The surface this nanobody covered lay on small ribosomal subunit protein uS5 from Acidithiobacillus ferrooxidans. It was mostly helical, bordered by strands and loops, with aromatic and aliphatic side chains set among charged ones. Every structure and binding effect here was computed, not measured.

The target's sequence was: MARENRDTQPNDGMQEKLIHINRVSKVVKGGRQFGFAALMVVGDGDGKVGFGRGKAKEVPAGIQKATDQARRWMTSIPLMRGGTIPYPVEGRHGAARVMLRPAPEGSGVIAGGAMRAVCEAVGLRNVVAKSLGSNNPINVVRATFDAFDKLISPQAIAMKRGKSLKEIRGQGGHDE

The nanobody started as: QVQLQESGGGLVQPGGSLRLSCAASGFTFRNLPMSWVRQAPGEGREWVSDINADGSSTFYADSVKGRFTIARDNVKNTLYLLMDSLKSDDTAVYYCARPSLSEIGNPGNVPIHWGQGTQVTVSS

Computed backbone of the complex, before any changes:
Amino acid sequence: MARENRDTQPNDGMQEKLIHINRVSKVVKGGRQFGFAALMVVGDGDGKVGFGRGKAKEVPAGIQKATDQARRWMTSIPLMRGGTIPYPVEGRHGAARVMLRPAPEGSGVIAGGAMRAVCEAVGLRNVVAKSLGSNNPINVVRATFDAFDKLISPQAIAMKRGKSLKEIRGQGGHDE
Amino acid sequence: QVQLQESGGGLVQPGGSLRLSCAASGFTFRNLPMSWVRQAPGEGREWVSDINADGSSTFYADSVKGRFTIARDNVKNTLYLLMDSLKSDDTAVYYCARPSLSEIGNPGNVPIHWGQGTQVTVSS
């Protein structure tokens, strides 16, 4: 107990990165309520990574909610020798589109903004990541995780077994 | 290739219980979160429950909270849904699902891979 007075301490090898925080408001009876939405990435630097979002009236509480969500939903991706990915992948979410490709040892993480934070948290040391669409941070993070999905299961595109993603959501997923 | 096969459905009276199972293969099951979704006749698919990769965190739709329990066995690569206190509103085809990594943490997310489903019918 005493060694964890601050639960955001990365004492287990976890890196916790704040990607974005924005003020939010909600129209309620009598006016507007204000709060904050935080976007966090958590990773072990060794292939395990997650992200989370949290809303609260105060920034620290929003960050804690986002961090808790990220830790609860961590997954693992394959990392190659040299801290890179095995092949190029592309991911999408909403209007965001990202492309990640392998890079040789010594290249570093060539990525901007939210993508860089995700790559560093997961333990990628040599990768090129490009944003090819919207730069909205939550959508870029989600698109990056869509790309990771294709490293775990290369045929993880929404398959037409039964119903397409568009039929269920009315919008979003792309079959073609 | 990814395969998900559900079993354990059947006909049960209101207040009864069922345990659904889902055998998973073709991917590293223990590394990924998993979900149950259901589809009632004439309706769209409804998210039921999520479980994270090591099974330490679970989430439930309000309609099933307190009655259903999601669990997993990462040695046997099997996902479970334990359903208690069943109601007629629970009648549906239940699908084992691997959610999209981009949608993790969002209730009601549409999964990337789906099983064939198992029918659960609750009627008096």
């Amino acid at each position: 107990m005493a060694r964890e007075n601050r639960d955001t301490q990365p004492n287990d090898g976890m890196q916790e990165k704040l990607i974005h925080i924005n003020r939010v408001s909600k129209v309620v009876k009598g006016g507007r309520q204000f709060g904050f939405a935080a976007l966090m990435v958590v990773g072990d630097g060794d292939g395990k990574v997650g992200f989370g979002r949290g809303k609260a009236k105060e920034v620290p509480a929003g960050i804690q909610k986002a961090t808790d969500q990220a830790r609860r939903w961590m997954t693992s991706i394959p990392l190659m020798r040299g801290g890179t990915i095995p092949y190029p992948v592309e991911g999408r979410h909403g209007a965001a589109r990202v492309m990640l490709r392998p890079a040789p040892e010594g290249s570093g993480v060539i990525a901007g903004g939210a993508m860089r934070a995700v790559c560093e948290a997961v333990g990628l040391r040599n990768v090129v990541a490009k944003s090819l669409g919207s730069n909205n941070p939550i959508n870029v993070v989600r698109a990056t995780f869509d790309a990771f999905d294709k490293l775990i299961s290369p045929q993880a595109i929404a398959m037409k077994r039964g119903k397409s993603l568009k039929e269920i959501r009315g919008q979003g997923g792309h079959d073609e | 290739q990814v395969q998900l096969q559900e079993s354990g459905g059947g006909l049960v009276q209101p207040g009864g219980s069922l345990r659904l199972s889902c055998a998973a293969s073709g991917f590293t099951f223990r590394n990924l979160p998993m979900s149950w979704v259901r589809q009632a006749p004439g309706e769209g698919r409804e998210w039921v429950s999520d479980i994270n990769a090591d099974g330490s965190s679970t989430f439930y739709a309000d309609s099933v909270k307190g009655r259903f329990t999601i669990a997993r066995d990462n040695v046997k690569n099997t996902l479970y849904l334990l359903m208690d206190s069943l109601k007629s509103d629970d009648t549906a085809v239940y699908y084992c699902a691997r959610p999209s990594l981009s949608e993790i943490g969002n209730p009601g997310n549409v999964p990337i891979h789906w099983g064939q489903g198992t029918q659960v019918t609750v009627s008096s």

Numbering ran sequentially along each chain, without an antibody scheme. At the start, the binder's CDR1 lay against target T75, S76 and I152, and CDR2 against R72 and W73. In CDR3, L101 nestled against target F145 and F148, while R98 formed a salt bridge with target D149.

The first mutant was T28L/E103R/I104V. Binder T28 had no stable partner, E103 hydrogen-bonded to target H93, and I104 rested on target W73. Predicted affinity was about unchanged, so the starting design stayed. In a shifted pose, V104 also reached target F51, but R103 lost the hydrogen bond and L28 only grazed target S76. Gains and losses may have cancelled.

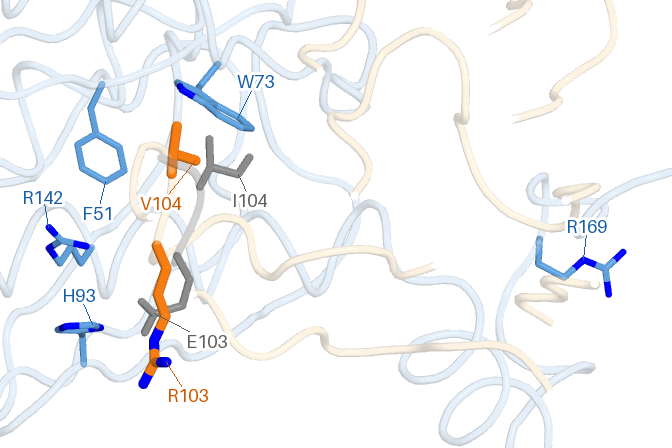
I104V and E103R, old side chains in gray and new in orange, with target F51, W73, H93 and R142 in blue. Here and below, any dashes link polar atoms that lie close in one sampled model; the text goes by what most predictions agree on, which may be fewer bonds.

Next came S102A/G105I/V110R, all in CDR3. S102 lay against target R142 and D146, G105 skimmed target Q69 and W73, and V110 had no lasting contact. This mutant scored far above the start and became the best design so far. A102 kept serine's backbone hydrogen bond to target R142, suggesting the hydroxyl was dispensable, and R110 found no partner. I105 now pressed against target F51, Q69 and W73. Covering that aromatic patch plausibly helped, though no substitution was tested alone.

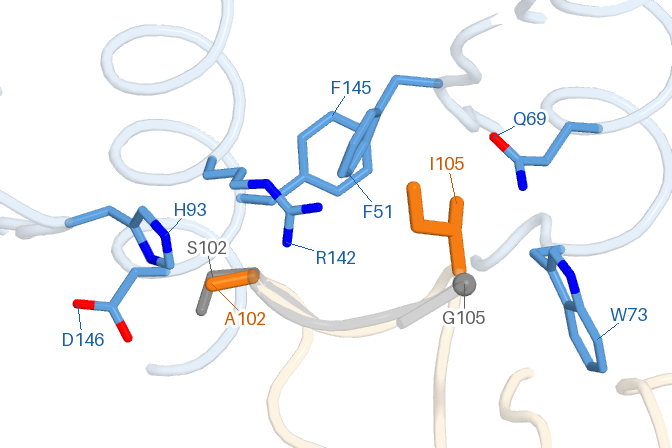
S102A and G105I with target F51, Q69, W73, R142 and D146.

On that background came T28L/N106D/I112A. Neither T28 nor N106 held the target steadily, and I112 brushed target D149. Predicted affinity was higher, and all three were carried forward. L28 lay against target P78, I152 and R169, bonding backbone to backbone with I152, while D106 formed a salt bridge with target R142. Either the hydrophobic anchor or the charge pair could have contributed.

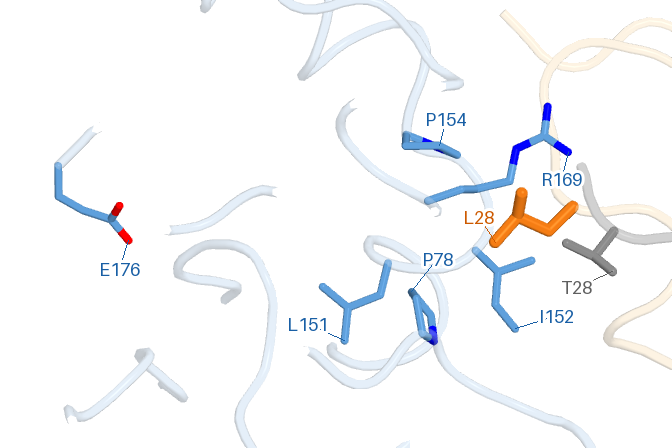
T28L with target P78, I152, P154 and R169.

In R30S/E103R/I104V, the old R30 had no steady contact, E103 leaned on target H93, and I104 on target W73. The mutant scored level with the best design so far and was set aside. R103 and V104 kept the same partners and S30 found none, so these positions seemed fairly tolerant, even of a charge reversal.

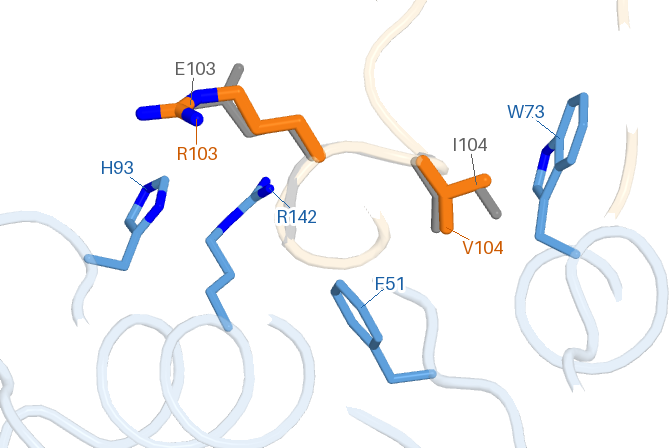
E103R and I104V with target F51, W73, H93 and R142.

R30S/A53P/I104V repeated two of those substitutions and changed A53, a CDR2 residue just within reach of target M74. It scored below the best design so far. The new residues made much the same contacts, but binder D50 lost its salt bridge to target R72. Proline's rigid backbone may have disturbed CDR2.

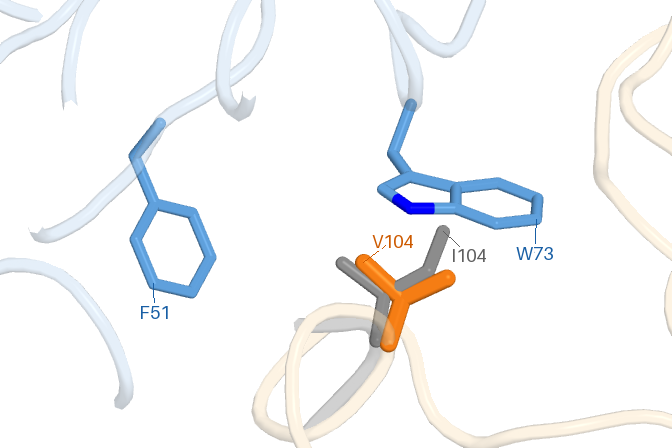
I104V with target F51 and W73.

A53P/E103R/I104V recombined these substitutions, at residues that had met target M74, H93 and W73, respectively. Here predicted affinity was far lower. P53 moved against target W73, and over in CDR1, L28 lost its backbone bond to target I152. Because the other two substitutions had been tolerated together, proline was again the likeliest cause.

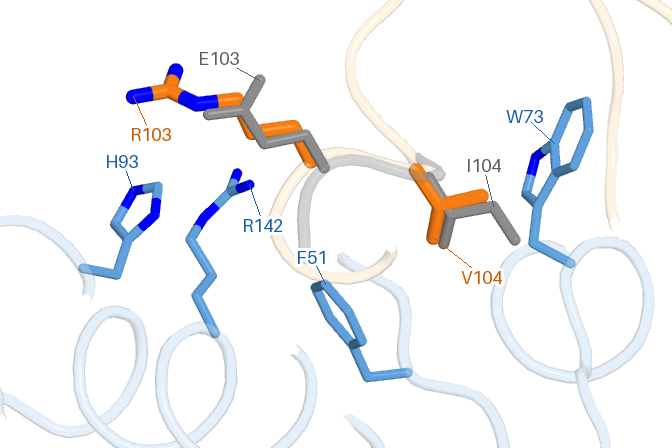
I104V and E103R beside target F51, W73, H93 and R142.

Then came F27I/A102N/E103Y. Binder F27 had rested on target I152 and S153, A102 on target R142 and D146, and E103 on target H93. The mutant scored below the best design so far. N102 added a hydrogen bond to target H93 and Y103 stayed against it, but the pose moved, I27 left phenylalanine's partners, and binder L28 and N31 lost their backbone pairings with the target. A loosened CDR1 probably outweighed the new bond.

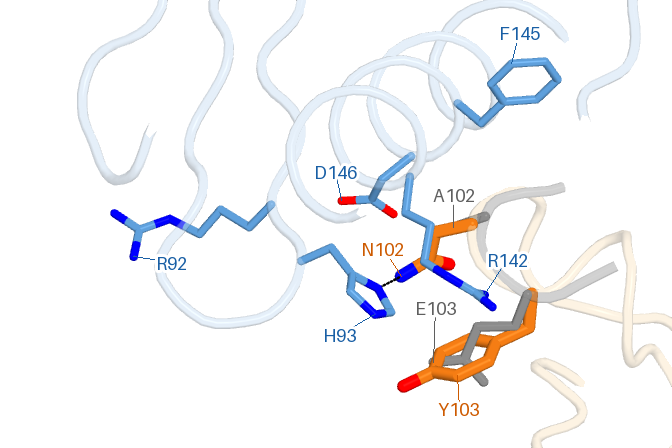
A102N and E103Y with target H93, R142 and D146.

L28Y/D50L/E103Q altered all three loops: L28 beside target P78, I152 and R169, D50 paired with target R72, and E103 against target H93. Predicted affinity was much lower. The complex could not be modelled reliably, so contacts offered no explanation, although leucine could not have preserved aspartate's salt bridge.

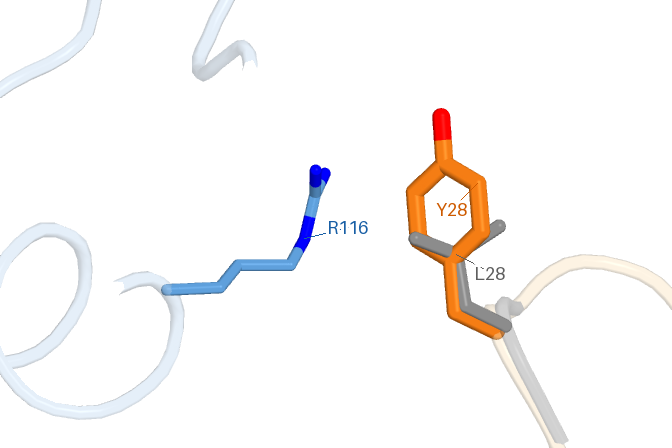
L28Y with target R116, the old binder laid onto the new pose.

In G26Y/F27Q/L101R, G26 had skirted target S153 to Q155, F27 had met target I152 and S153, and L101 had sat among target T75, F145, F148, D149 and I152. This mutant scored far below the best design so far, again without a trustworthy pose. Either reshaping CDR1 or putting a charge beside the phenylalanines might have been responsible.

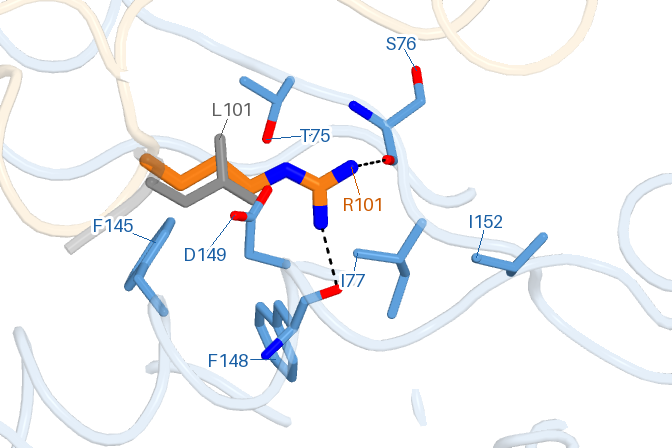
L101R with target T75, F145, F148, D149 and I152.

N52Q/P99H/L101R put that arginine in different company, replacing residues that lightly touched target R72 (N52) and D149 (P99). Predicted affinity hardly moved, and the best design so far stood. R101 kept most of leucine's neighbours while adding a salt bridge to target D149 and hydrogen bonds to target T75, S76 and F148. Q52 bonded to the target backbone at R71 and R72, and H99 grazed target W73, but binder L28 lost its backbone bond. Arginine apparently could fit, with its charged tip satisfied, which turned suspicion for the previous mutant toward G26Y/F27Q.

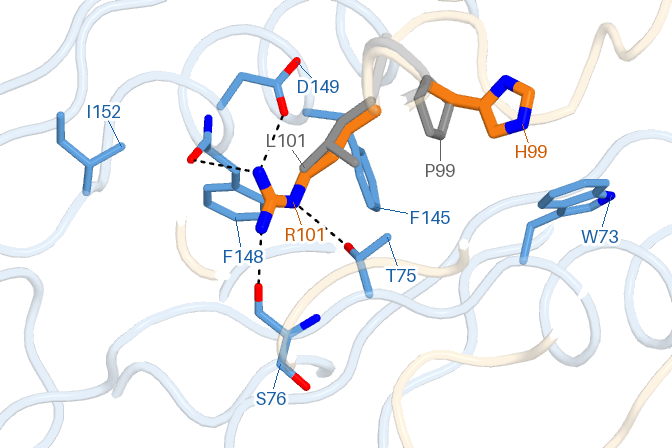
L101R and P99H with target W73, T75, F145, F148 and D149.

N31V/E103P/I105G followed. Binder N31 had hydrogen-bonded to the backbone of target S76, E103 had touched target H93, and I105 had spanned target F51, G52, R53, Q69 and W73. The result was a far lower predicted affinity. The pose shifted, V31 lost the bonds to target S76, and G105 made no stable contact. P103 took over part of the aromatic patch, apparently too little to offset losses in both loops.

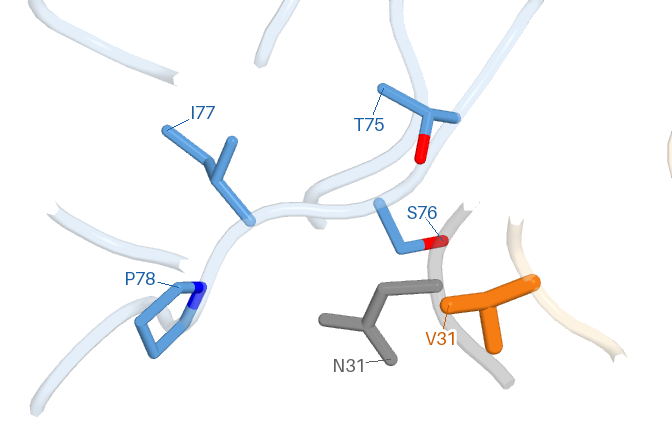
N31V with target T75, S76, I77 and P78.

With L28V/A53M/I104F, the old residues were L28 against target P78, I152 and R169, A53 near target M74, and I104 on target W73. It scored below the best design so far. V28 kept the backbone bond but traded leucine's side-chain contacts for target P154. M53 spread over target K48 and M74 to S76, and F104 stayed on target W73. The shorter side chain at 28 may have cost more than methionine added.

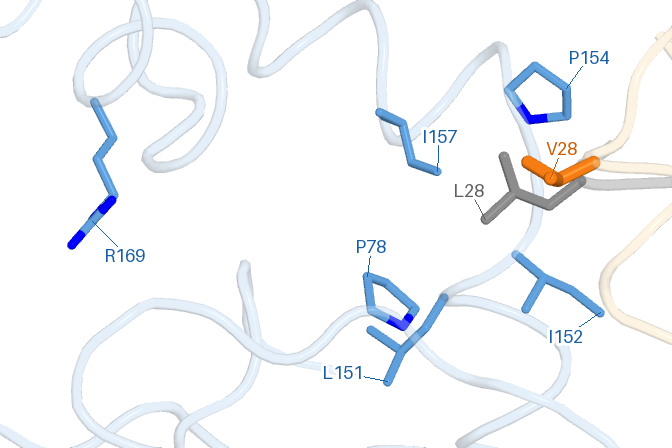
L28V with target P78, I152, P154 and R169.

L28Y/N31L/F59D replaced the CDR1 residues bonded to target I152 and S76, along with F59, which lay against target R72. Predicted affinity came out far lower. Y28 found a broad hydrophobic surface, yet it and L31 lost those hydrogen bonds. D59 scarcely reached target R72, and binder D50 lost its salt bridge there. Extra hydrophobic contact seemed a poor substitute for well-placed polar bonds.

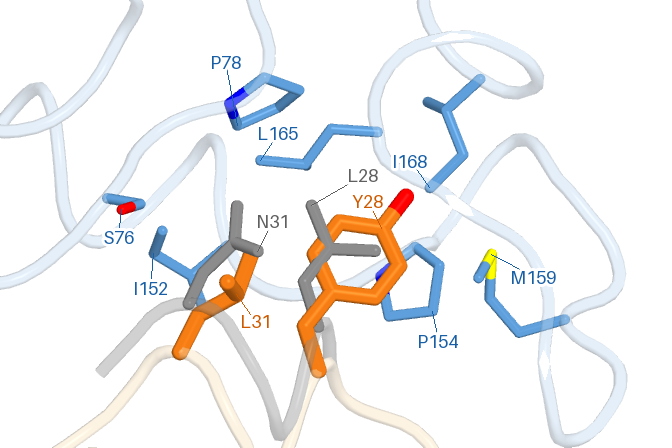
L28Y and N31L with target S76, P78, I152, P154 and L165.

In R30S/I104V/P111Y, neither R30 nor P111 had a stable partner, and I104 rested on target W73. This mutant scored above the best design so far and replaced it. S30 remained free, V104 touched both target F51 and W73, and Y111 only brushed W73. Binder P99 also settled onto that tryptophan, and E103 regained its hydrogen bond to target H93. Since R30S/I104V had brought no gain in other combinations, P111Y may have helped indirectly, by reshaping CDR3.

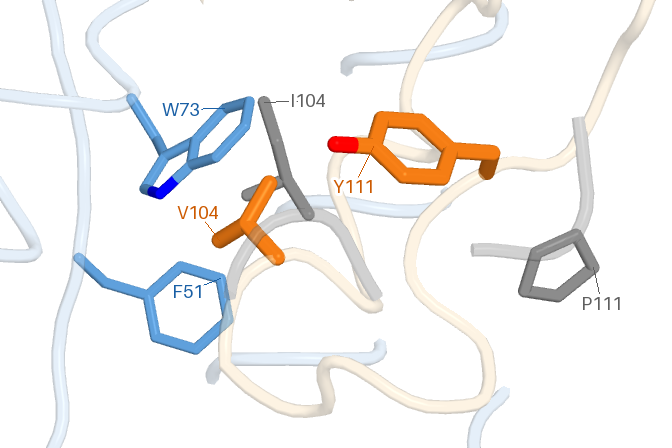
I104V and P111Y with target F51 and W73.

That mutant was the best overall, scoring far above the start with a confidently predicted interface. It carried T28L/R30S/S102A/I104V/G105I/N106D/V110R/P111Y/I112A.

Its sequence was: QVQLQESGGGLVQPGGSLRLSCAASGFLFSNLPMSWVRQAPGEGREWVSDINADGSSTFYADSVKGRFTIARDNVKNTLYLLMDSLKSDDTAVYYCARPSLAEVIDPGNRYAHWGQGTQVTVSS

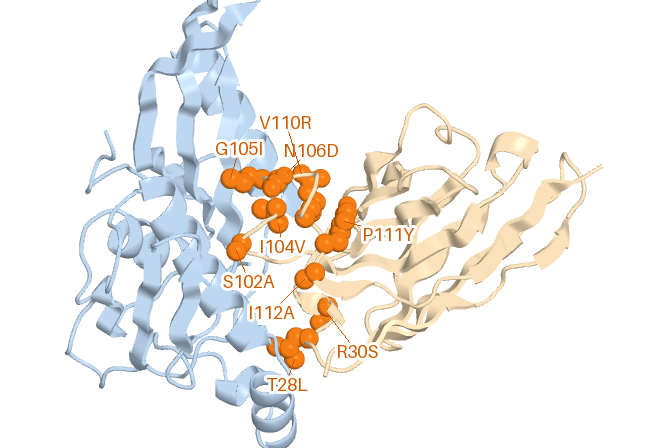
The whole final complex, target in pale blue and binder in pale orange, with side chains that differ from the start as orange spheres.

So what did this target want from a binder? In CDR3, the predictions favored aliphatic cover for the target's aromatic residues: isoleucine at 105 on F51, valine or isoleucine at 104 on W73, and leucine at 101 on F145 and F148, where arginine also appeared tolerable. Binder P33, P99 and R110 further surrounded target W73. Around these they favored complementary charges, with binder D50, R98 and E103 facing target R72, D149 and R142, though 103 was the most open to change in the mutants tried. Binder F59 against target R72 and a small residue at 102 completed that rim.

In CDR1, they favored leucine at 28 beside target I152 and asparagine at 31 beside target S76, both hydrogen-bonded to the target's backbone. Because substitutions always came in groups, the warnings were inferences: the predictions disfavored designs that put proline at 53, returned 105 to glycine, replaced F27, D50 or F59, or gave up CDR1's hydrogen bonds for hydrophobic bulk.